The target is coenzyme PQQ synthesis protein D (PqqD) from Bacillales, a small protein involved in making the cofactor pyrroloquinoline quinone.

Target sequence: MIRRKKNLLEMVPVLKDNLKIDHENQRLIVPRTNLIERFSVRFLKQPSERKIQLDDLGFFVIRHIDGKSTVLELANVVETKLGDKASPVLERLVTFLSILESYDWLKWKEK

The site is largely helical, with strands and loops contributing too. It mixes nonpolar residues such as Leu93, Phe96 and Ile99 with charged ones such as Asp55, Arg92 and Glu101. The binder is a nanobody, with binding loops CDR1, CDR2 and CDR3.

Starting sequence: QVQLQESGGGLVQPGGSLRLSCAASGFTLSNGVMSWVRQAPGEGREWVSFINVRIDLIYYADSVKGRFTIARDNVKNTLYLLMDSLKSDDTAVYYCAKADAVSSWGGYDYWGQGTQVTVSS

This is the structural model for those sequences.
Amino acid sequence: MIRRKKNLLEMVPVLKDNLKIDHENQRLIVPRTNLIERFSVRFLKQPSERKIQLDDLGFFVIRHIDGKSTVLELANVVETKLGDKASPVLERLVTFLSILESYDWLKWKEK
Amino acid sequence: QVQLQESGGGLVQPGGSLRLSCAASGFTLSNGVMSWVRQAPGEGREWVSFINVRIDLIYYADSVKGRFTIARDNVKNTLYLLMDSLKSDDTAVYYCAKADAVSSWGGYDYWGQGTQVTVSS
Repeated sequence: MIRRKKNLLEMVPVLKDNLKIDHENQRLIVPRTNLIERFSVRFLKQPSERKIQLDDLGFFVIRHIDGKSTVLELANVVETKLGDKASPVLERLVTFLSILESYDWLKWKEK
Repeated sequence: QVQLQESGGGLVQPGGSLRLSCAASGFTLSNGVMSWVRQAPGEGREWVSFINVRIDLIYYADSVKGRFTIARDNVKNTLYLLMDSLKSDDTAVYYCAKADAVSSWGGYDYWGQGTQVTVSS
């Protein structure tokens, strides 16, 4: 199988348009909009929005996803502002962004 | 009750090949983030490769790029690391790991027991 090799560091993370950021409580607000989620709202009485509590580091990263900065540029910002608290920065950042993408909260574009 | 179990390690000569397997239970490999991490004797952990399973976004450490391939089989619910052109520096215990919580920035929540890879002439 020919594996597509992308330089992840040159990719630009972009938060999905339907997300909201709650700056006061450091939360990501995610609406329940897909078919399975709408089923849970209608039949299982789940709230129409999910409220995702973030730690200081996760919230810092979320605030810096501007749809223009590459993964490498974000890693540099995280390292500069947070230093040892965020180390190892690149590995943790790549993992965090990929978790967001796996939940369909983030997409990638090429710079 | 996510569980990860590595296998396929062993003794191999330099230039040889191995395929590591990571059998997953308690979740499906159709979504999520998984990685291979290794630890040589007396050293810290070194991140080897990861996969965002949903979009097949894959990354390799420079030390293994071009020699190792991460792969998966959704039917068997198993992650693989195909290792070619093995060198003595690749000697380590290899772990597979799964990241799950978005609230815990950048860490891996579940680890397998590890499988030993030894590259010796």

Numbering is sequential along each chain and follows no antibody scheme. All structures and outcomes here are computed predictions, untested by experiment. Each trial mutates the baseline, meaning the best binder so far. The starting design has no reliable placement on the target, so its contacts are unknown.

## Trial 1: positions 57 and 99

We begin by mutating leucine 57 to glutamate in CDR2 and alanine 99 to isoleucine in CDR3, adding charge to one loop and bulk to the other. Per the model, the pair probably lowers affinity for the target. The variant has no reliable placement either, so contacts cannot explain the loss.

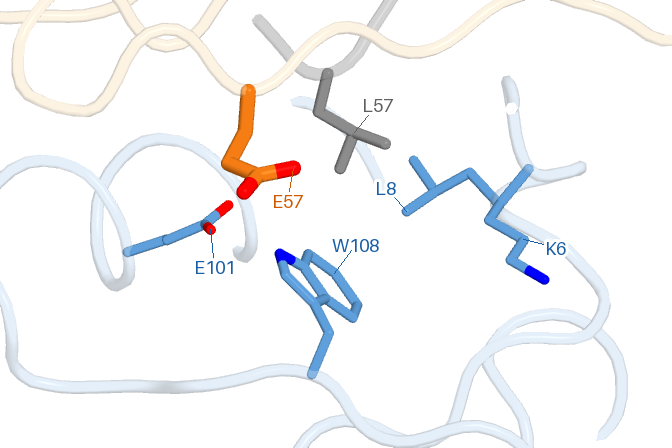
Binder leucine 57 to glutamate, with the old side chain gray, the new one orange, and target Lys6, Leu8, Glu101 and Trp108 blue. Dashes in these pictures mark polar contacts in a single prediction; the text follows the consensus of the predictions, so the two can differ.

## Trial 2: position 103

Serine 103 to glutamate puts a longer, acidic side chain in CDR3. Computationally, this binder binds comparably to the baseline. Its position on the target stays uncertain, and the serine is kept.

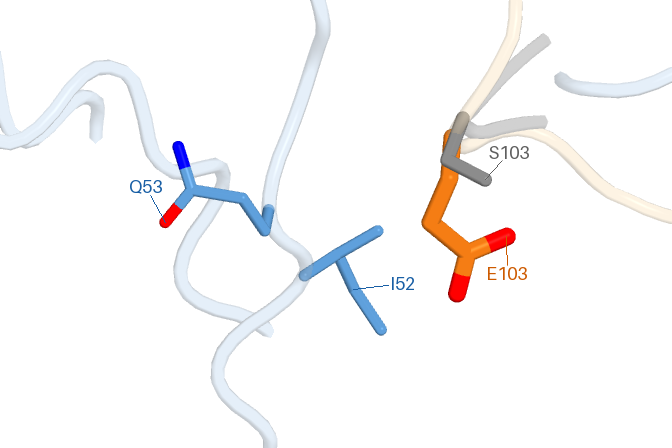
Binder serine 103 to glutamate, with target Ile52 and Gln53.

## Trial 3: positions 57 and 106

Leucine 57 to phenylalanine adds a ring to CDR2, while glycine 106 to asparagine gives a flexible CDR3 position a side chain. Predicted engagement of the target persists essentially unchanged. No dependable contacts emerge, and the baseline stands.

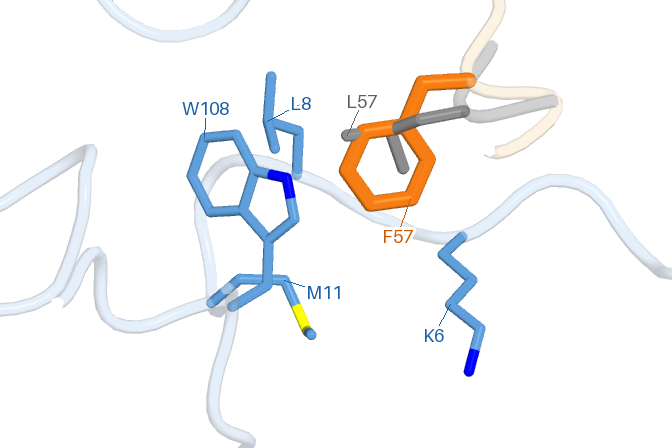
Binder leucine 57 to phenylalanine, with target Lys6, Leu8, Met11 and Trp108.

## Trial 4: position 54

Arginine 54 to tyrosine trades a positive charge in CDR2 for a neutral ring. Modelled binding deteriorates. The charge may be useful, though there is no trustworthy complex here to show why.

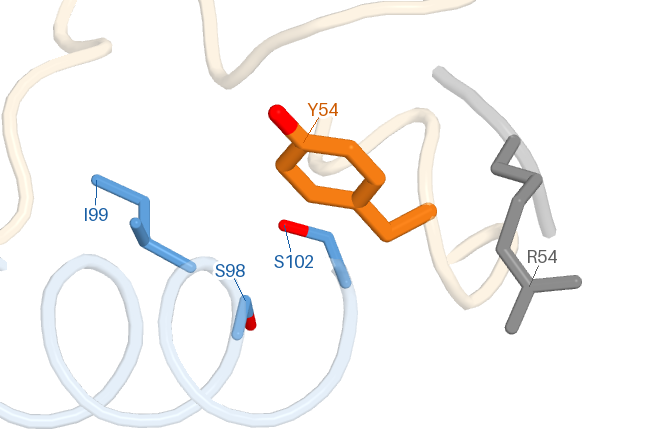
Binder arginine 54 to tyrosine, with the old binder overlaid on the new pose and target Ser98, Ile99 and Ser102 drawn.

## Trial 5: positions 103 and 108

In CDR3, serine 103 to threonine adds a methyl group and tyrosine 108 to phenylalanine removes a hydroxyl. The model suggests that these conservative mutations probably do not alter affinity. The binding mode remains unresolved, and neither is kept.

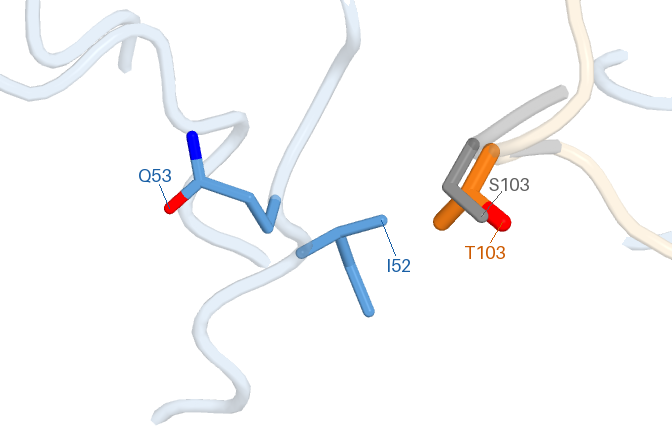
Binder serine 103 to threonine, with target Ile52 and Gln53.

## Trial 6: positions 55 and 104

Isoleucine 55 to phenylalanine enlarges a nonpolar CDR2 residue, and serine 104 to arginine adds positive charge to CDR3. In the computation, the variant binds about as well as the baseline. It still lacks a defined interface and is set aside.

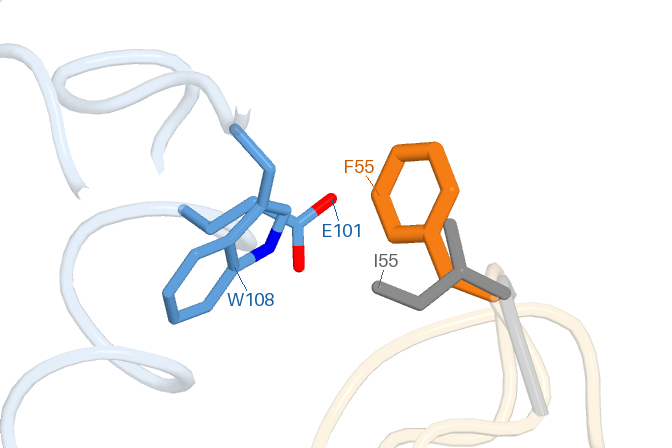
Binder isoleucine 55 to phenylalanine, with the old binder overlaid on the new pose and target Glu101 and Trp108 drawn.

## Trial 7: positions 31 and 52

Two amides are replaced: asparagine 31 to glutamate in CDR1 and asparagine 52 to leucine in CDR2. Predicted engagement wanes. Losing a hydrogen bond donor could matter at either position, but there are no reliable contacts to check.

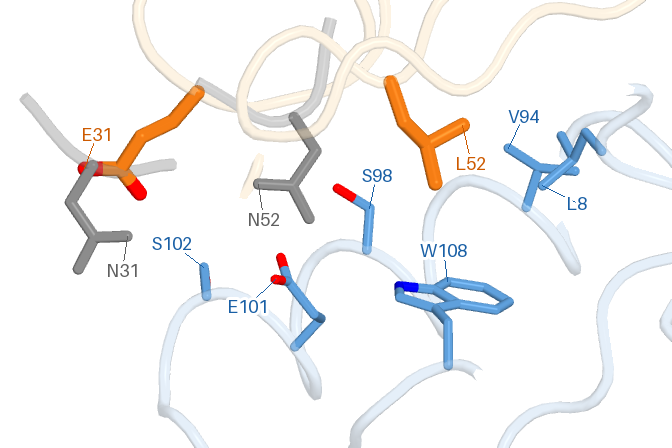
Binder asparagine 52 to leucine and asparagine 31 to glutamate, with target Val94, Ser98, Glu101 and Ser102.

## Trial 8: positions 52 and 57

Within CDR2, asparagine 52 to tyrosine adds bulk and leucine 57 to valine removes some. Binding is predicted to deteriorate, again without a settled placement. Both variants that replace binder Asn52 fare worse, which hints that its small amide is useful, although each carries a second mutation.

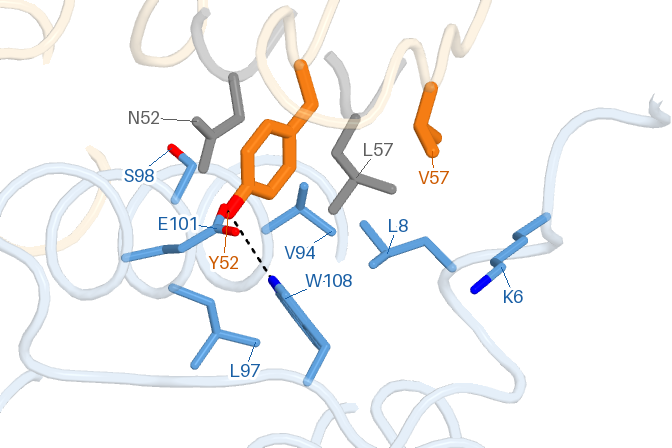
Binder asparagine 52 to tyrosine and leucine 57 to valine, with target Leu8, Val94, Ser98, Glu101 and Trp108.

## Trial 9: position 57

Leucine 57 to phenylalanine now appears alone. Per the model, it probably leaves affinity where it was. The ring by itself does not establish a clear interface, so the starting design remains the baseline.

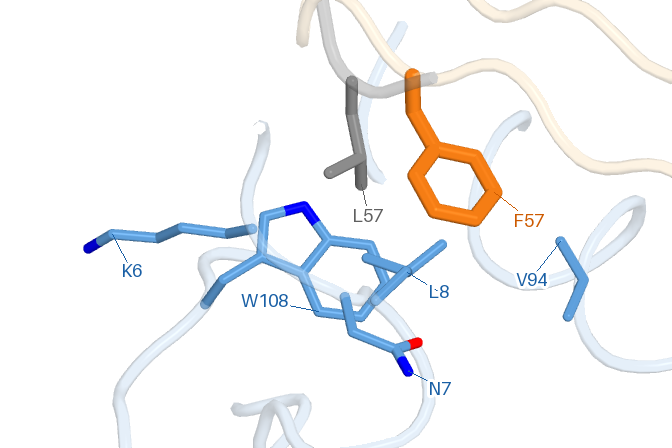
Binder leucine 57 to phenylalanine, with target Lys6, Asn7, Leu8, Val94 and Trp108.

## Trial 10: positions 33 and 55

Valine 33 to leucine lengthens a CDR1 side chain, and isoleucine 55 to lysine adds a charge to CDR2. Computed binding is on a par with the baseline. Contacts still cannot be assigned, and both mutations are dropped.

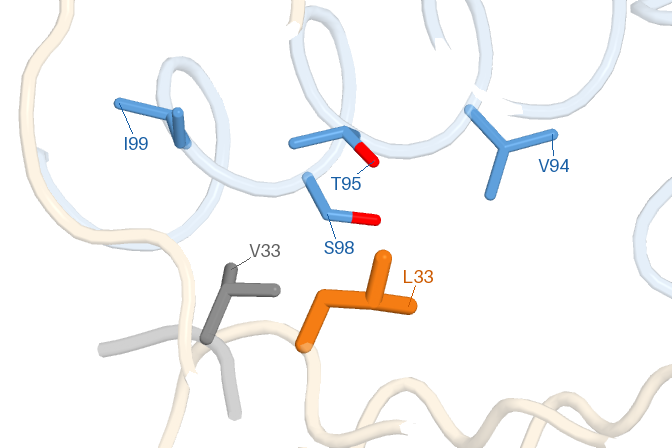
Binder valine 33 to leucine, with target Val94, Thr95, Ser98 and Ile99.

## Trial 11: positions 57 and 101

Leucine 57 to phenylalanine is paired with alanine 101 to serine, which adds a hydroxyl to CDR3. Neither old residue has known contacts. Predicted engagement intensifies, and both mutations enter the baseline.

The complex is now defined well enough to read. Binder Phe57 rests against target Leu8, a natural nonpolar pairing, while binder Ser101 only grazes target Ile99. Since phenylalanine alone makes no evident difference, the serine seems to matter, by itself or together with the ring. Its slight contact does not explain the gain, though an effect on loop shape is possible.

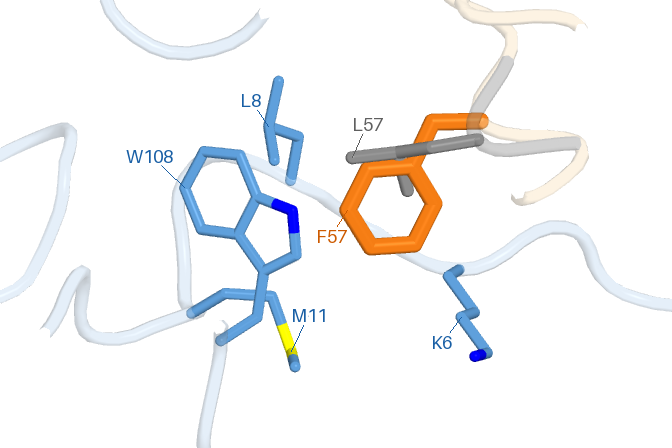
Binder leucine 57 to phenylalanine, with target Lys6, Leu8, Met11 and Trp108.

## Trial 12: positions 105 and 106

The mutations are tryptophan 105 to methionine and glycine 106 to isoleucine, both in CDR3. Binder Trp105 sits in a pocket formed by target Leu57, Gly58, Val61, Val78, Ala86, Arg92, Leu93 and Phe96, with backbone hydrogen bonds to Asp55 and Arg92. Binder Gly106 brushes target Arg92, Thr95 and Phe96.

Modelled binding deteriorates, and the baseline stands. The variant can no longer be placed reliably. Flexible methionine may fill the pocket less well than a ring, or branched isoleucine may distort the loop, and this trial cannot separate the two.

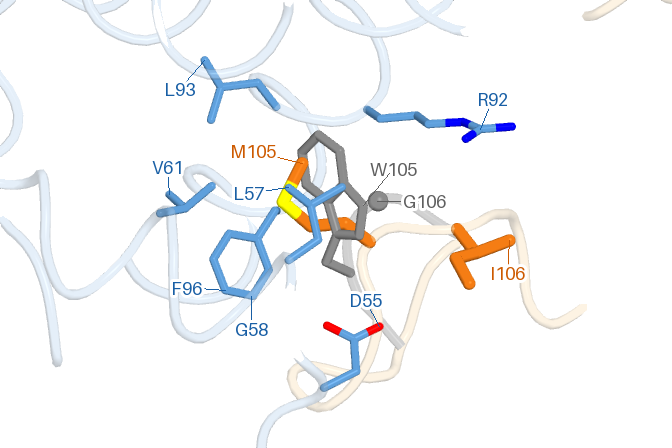
Binder tryptophan 105 to methionine and glycine 106 to isoleucine, with target Asp55, Leu57, Val61, Arg92 and Phe96.

## Trial 13: position 55

Isoleucine 55 to proline constrains CDR2 where it lightly touches target Glu101 and Trp108. According to the model, affinity is probably unaltered. The proline lies against target Glu101, and binder Gly32 gains a backbone hydrogen bond to target Ser102. These contacts bring no apparent net benefit, so isoleucine stays.

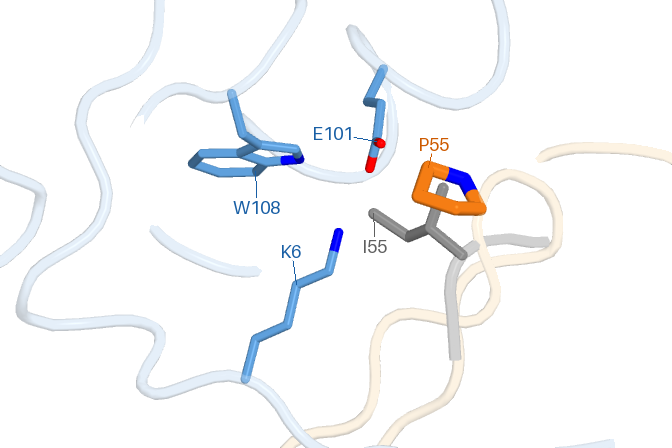
Binder isoleucine 55 to proline, with target Lys6, Glu101 and Trp108.

## Trial 14: position 105

Tryptophan 105 to phenylalanine shrinks the CDR3 ring system lodged among target Leu57, Val61, Leu93 and Phe96. Computationally, this binder binds far more favorably than the baseline, and replaces it.

Phenylalanine keeps the backbone hydrogen bonds to target Asp55 and Arg92 and most of the packing, though it no longer reaches Val78 or Ala86. A plausible inference is that the pocket suits a flat, nonpolar ring but is tight for tryptophan. Touching more residues need not mean fitting better.

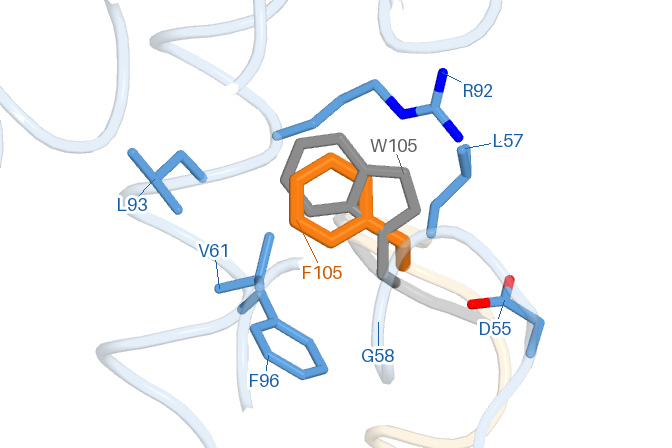
Binder tryptophan 105 to phenylalanine, with target Asp55, Leu57, Val61, Arg92, Leu93 and Phe96.

## Trial 15: position 106

Glycine 106 to glutamate adds an acidic side chain where CDR3 skims target Arg92, Thr95 and Phe96. Predicted engagement wanes sharply, so glycine is retained.

The glutamate packs against target Arg92 and forms a salt bridge with it, but binder Phe105 loses its backbone hydrogen bond to that arginine. Binder Val102 leaves target Leu54 and Phe96 for target Tyr103 and Trp105, and binder Ser104 gains a hydrogen bond to target Asp55. The rearranged loop probably costs more than the charge pair returns. Isoleucine here also accompanies a loss, whereas the neutral trial with asparagine has no defined interface to disturb.

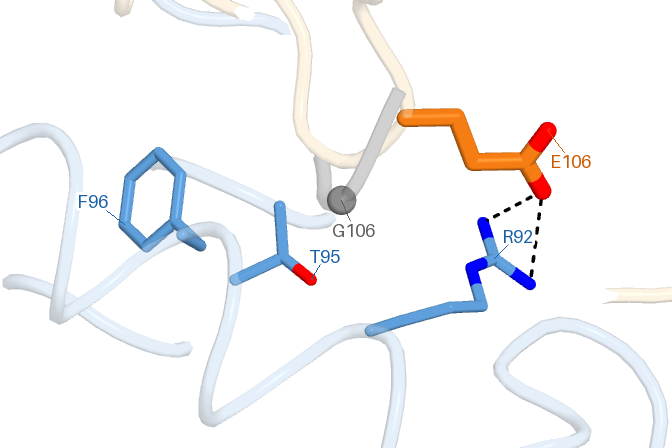
Binder glycine 106 to glutamate, with target Arg92, Thr95 and Phe96.

## Trial 16: positions 100 and 107

Aspartate 100 to glutamate and glycine 107 to threonine both enlarge CDR3 residues. Binder Asp100 makes backbone and side-chain hydrogen bonds to target Tyr103, while binder Gly107 just reaches target Thr95. Predicted binding improves, and both mutations are carried forward.

Binder Glu100 keeps only the backbone bond, and Thr107 lightly contacts target Thr95 and Ile99. Elsewhere, binder Ile55 settles against target Glu101, while binder Val33 loses its packing with target Ile99. These shifts do not clearly explain the gain, and neither mutation can be credited alone.

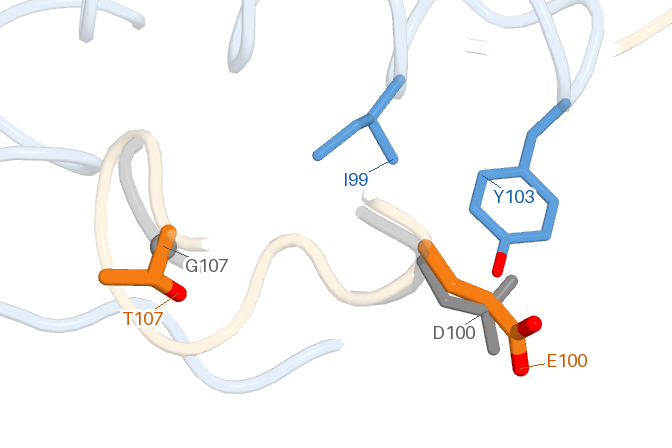
Binder aspartate 100 to glutamate and glycine 107 to threonine, with target Ile99 and Tyr103.

## The resulting design

The best design overall differs from the start by Phe57, Glu100, Ser101, Phe105 and Thr107. It is predicted to bind far better, with a confidently modelled interface.

Final sequence: QVQLQESGGGLVQPGGSLRLSCAASGFTLSNGVMSWVRQAPGEGREWVSFINVRIDFIYYADSVKGRFTIARDNVKNTLYLLMDSLKSDDTAVYYCAKAESVSSFGTYDYWGQGTQVTVSS

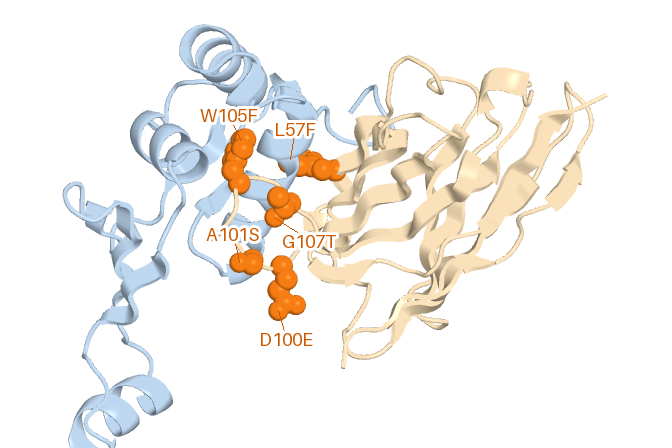
The whole final complex, with the target pale blue, the binder pale orange, and side chains that differ from the start as orange spheres.

## What PqqD wants from a binder

The predictions most clearly favor phenylalanine at binder position 105, filling the pocket around target Val61, Leu93 and Phe96 with its backbone bonds to Asp55 and Arg92 intact. Nearby, the binder's nonpolar Val102 meets target Leu54, Phe96, Ile99 and Leu100, and its Ser103 pairs backbone to backbone with target Asp55. Binder Tyr108 hydrogen bonds to target Thr95. Binder Glu100 with Thr107, and Ser101 with Phe57, are favored as pairs.

In CDR2, the predictions favor a small amide at 52 and a positive charge at 54. In the final model, binder Asn52 hydrogen bonds to target Ser98 and Glu101, and binder Arg54 forms a salt bridge with that glutamate, which may explain the early losses. Nonpolar residues extend the interface: binder Phe50 covers target Val94, Thr95 and Ser98, and binder Phe57 lies against target Lys6, Leu8, Met11 and Trp108. Binder position 55 appears tolerant.

The predictions argue against tyrosine at binder position 54 and, less certainly, against replacing Asn52. They also disfavor methionine at 105 combined with isoleucine at 106, and most strongly glutamate at 106, even though it offers a salt bridge.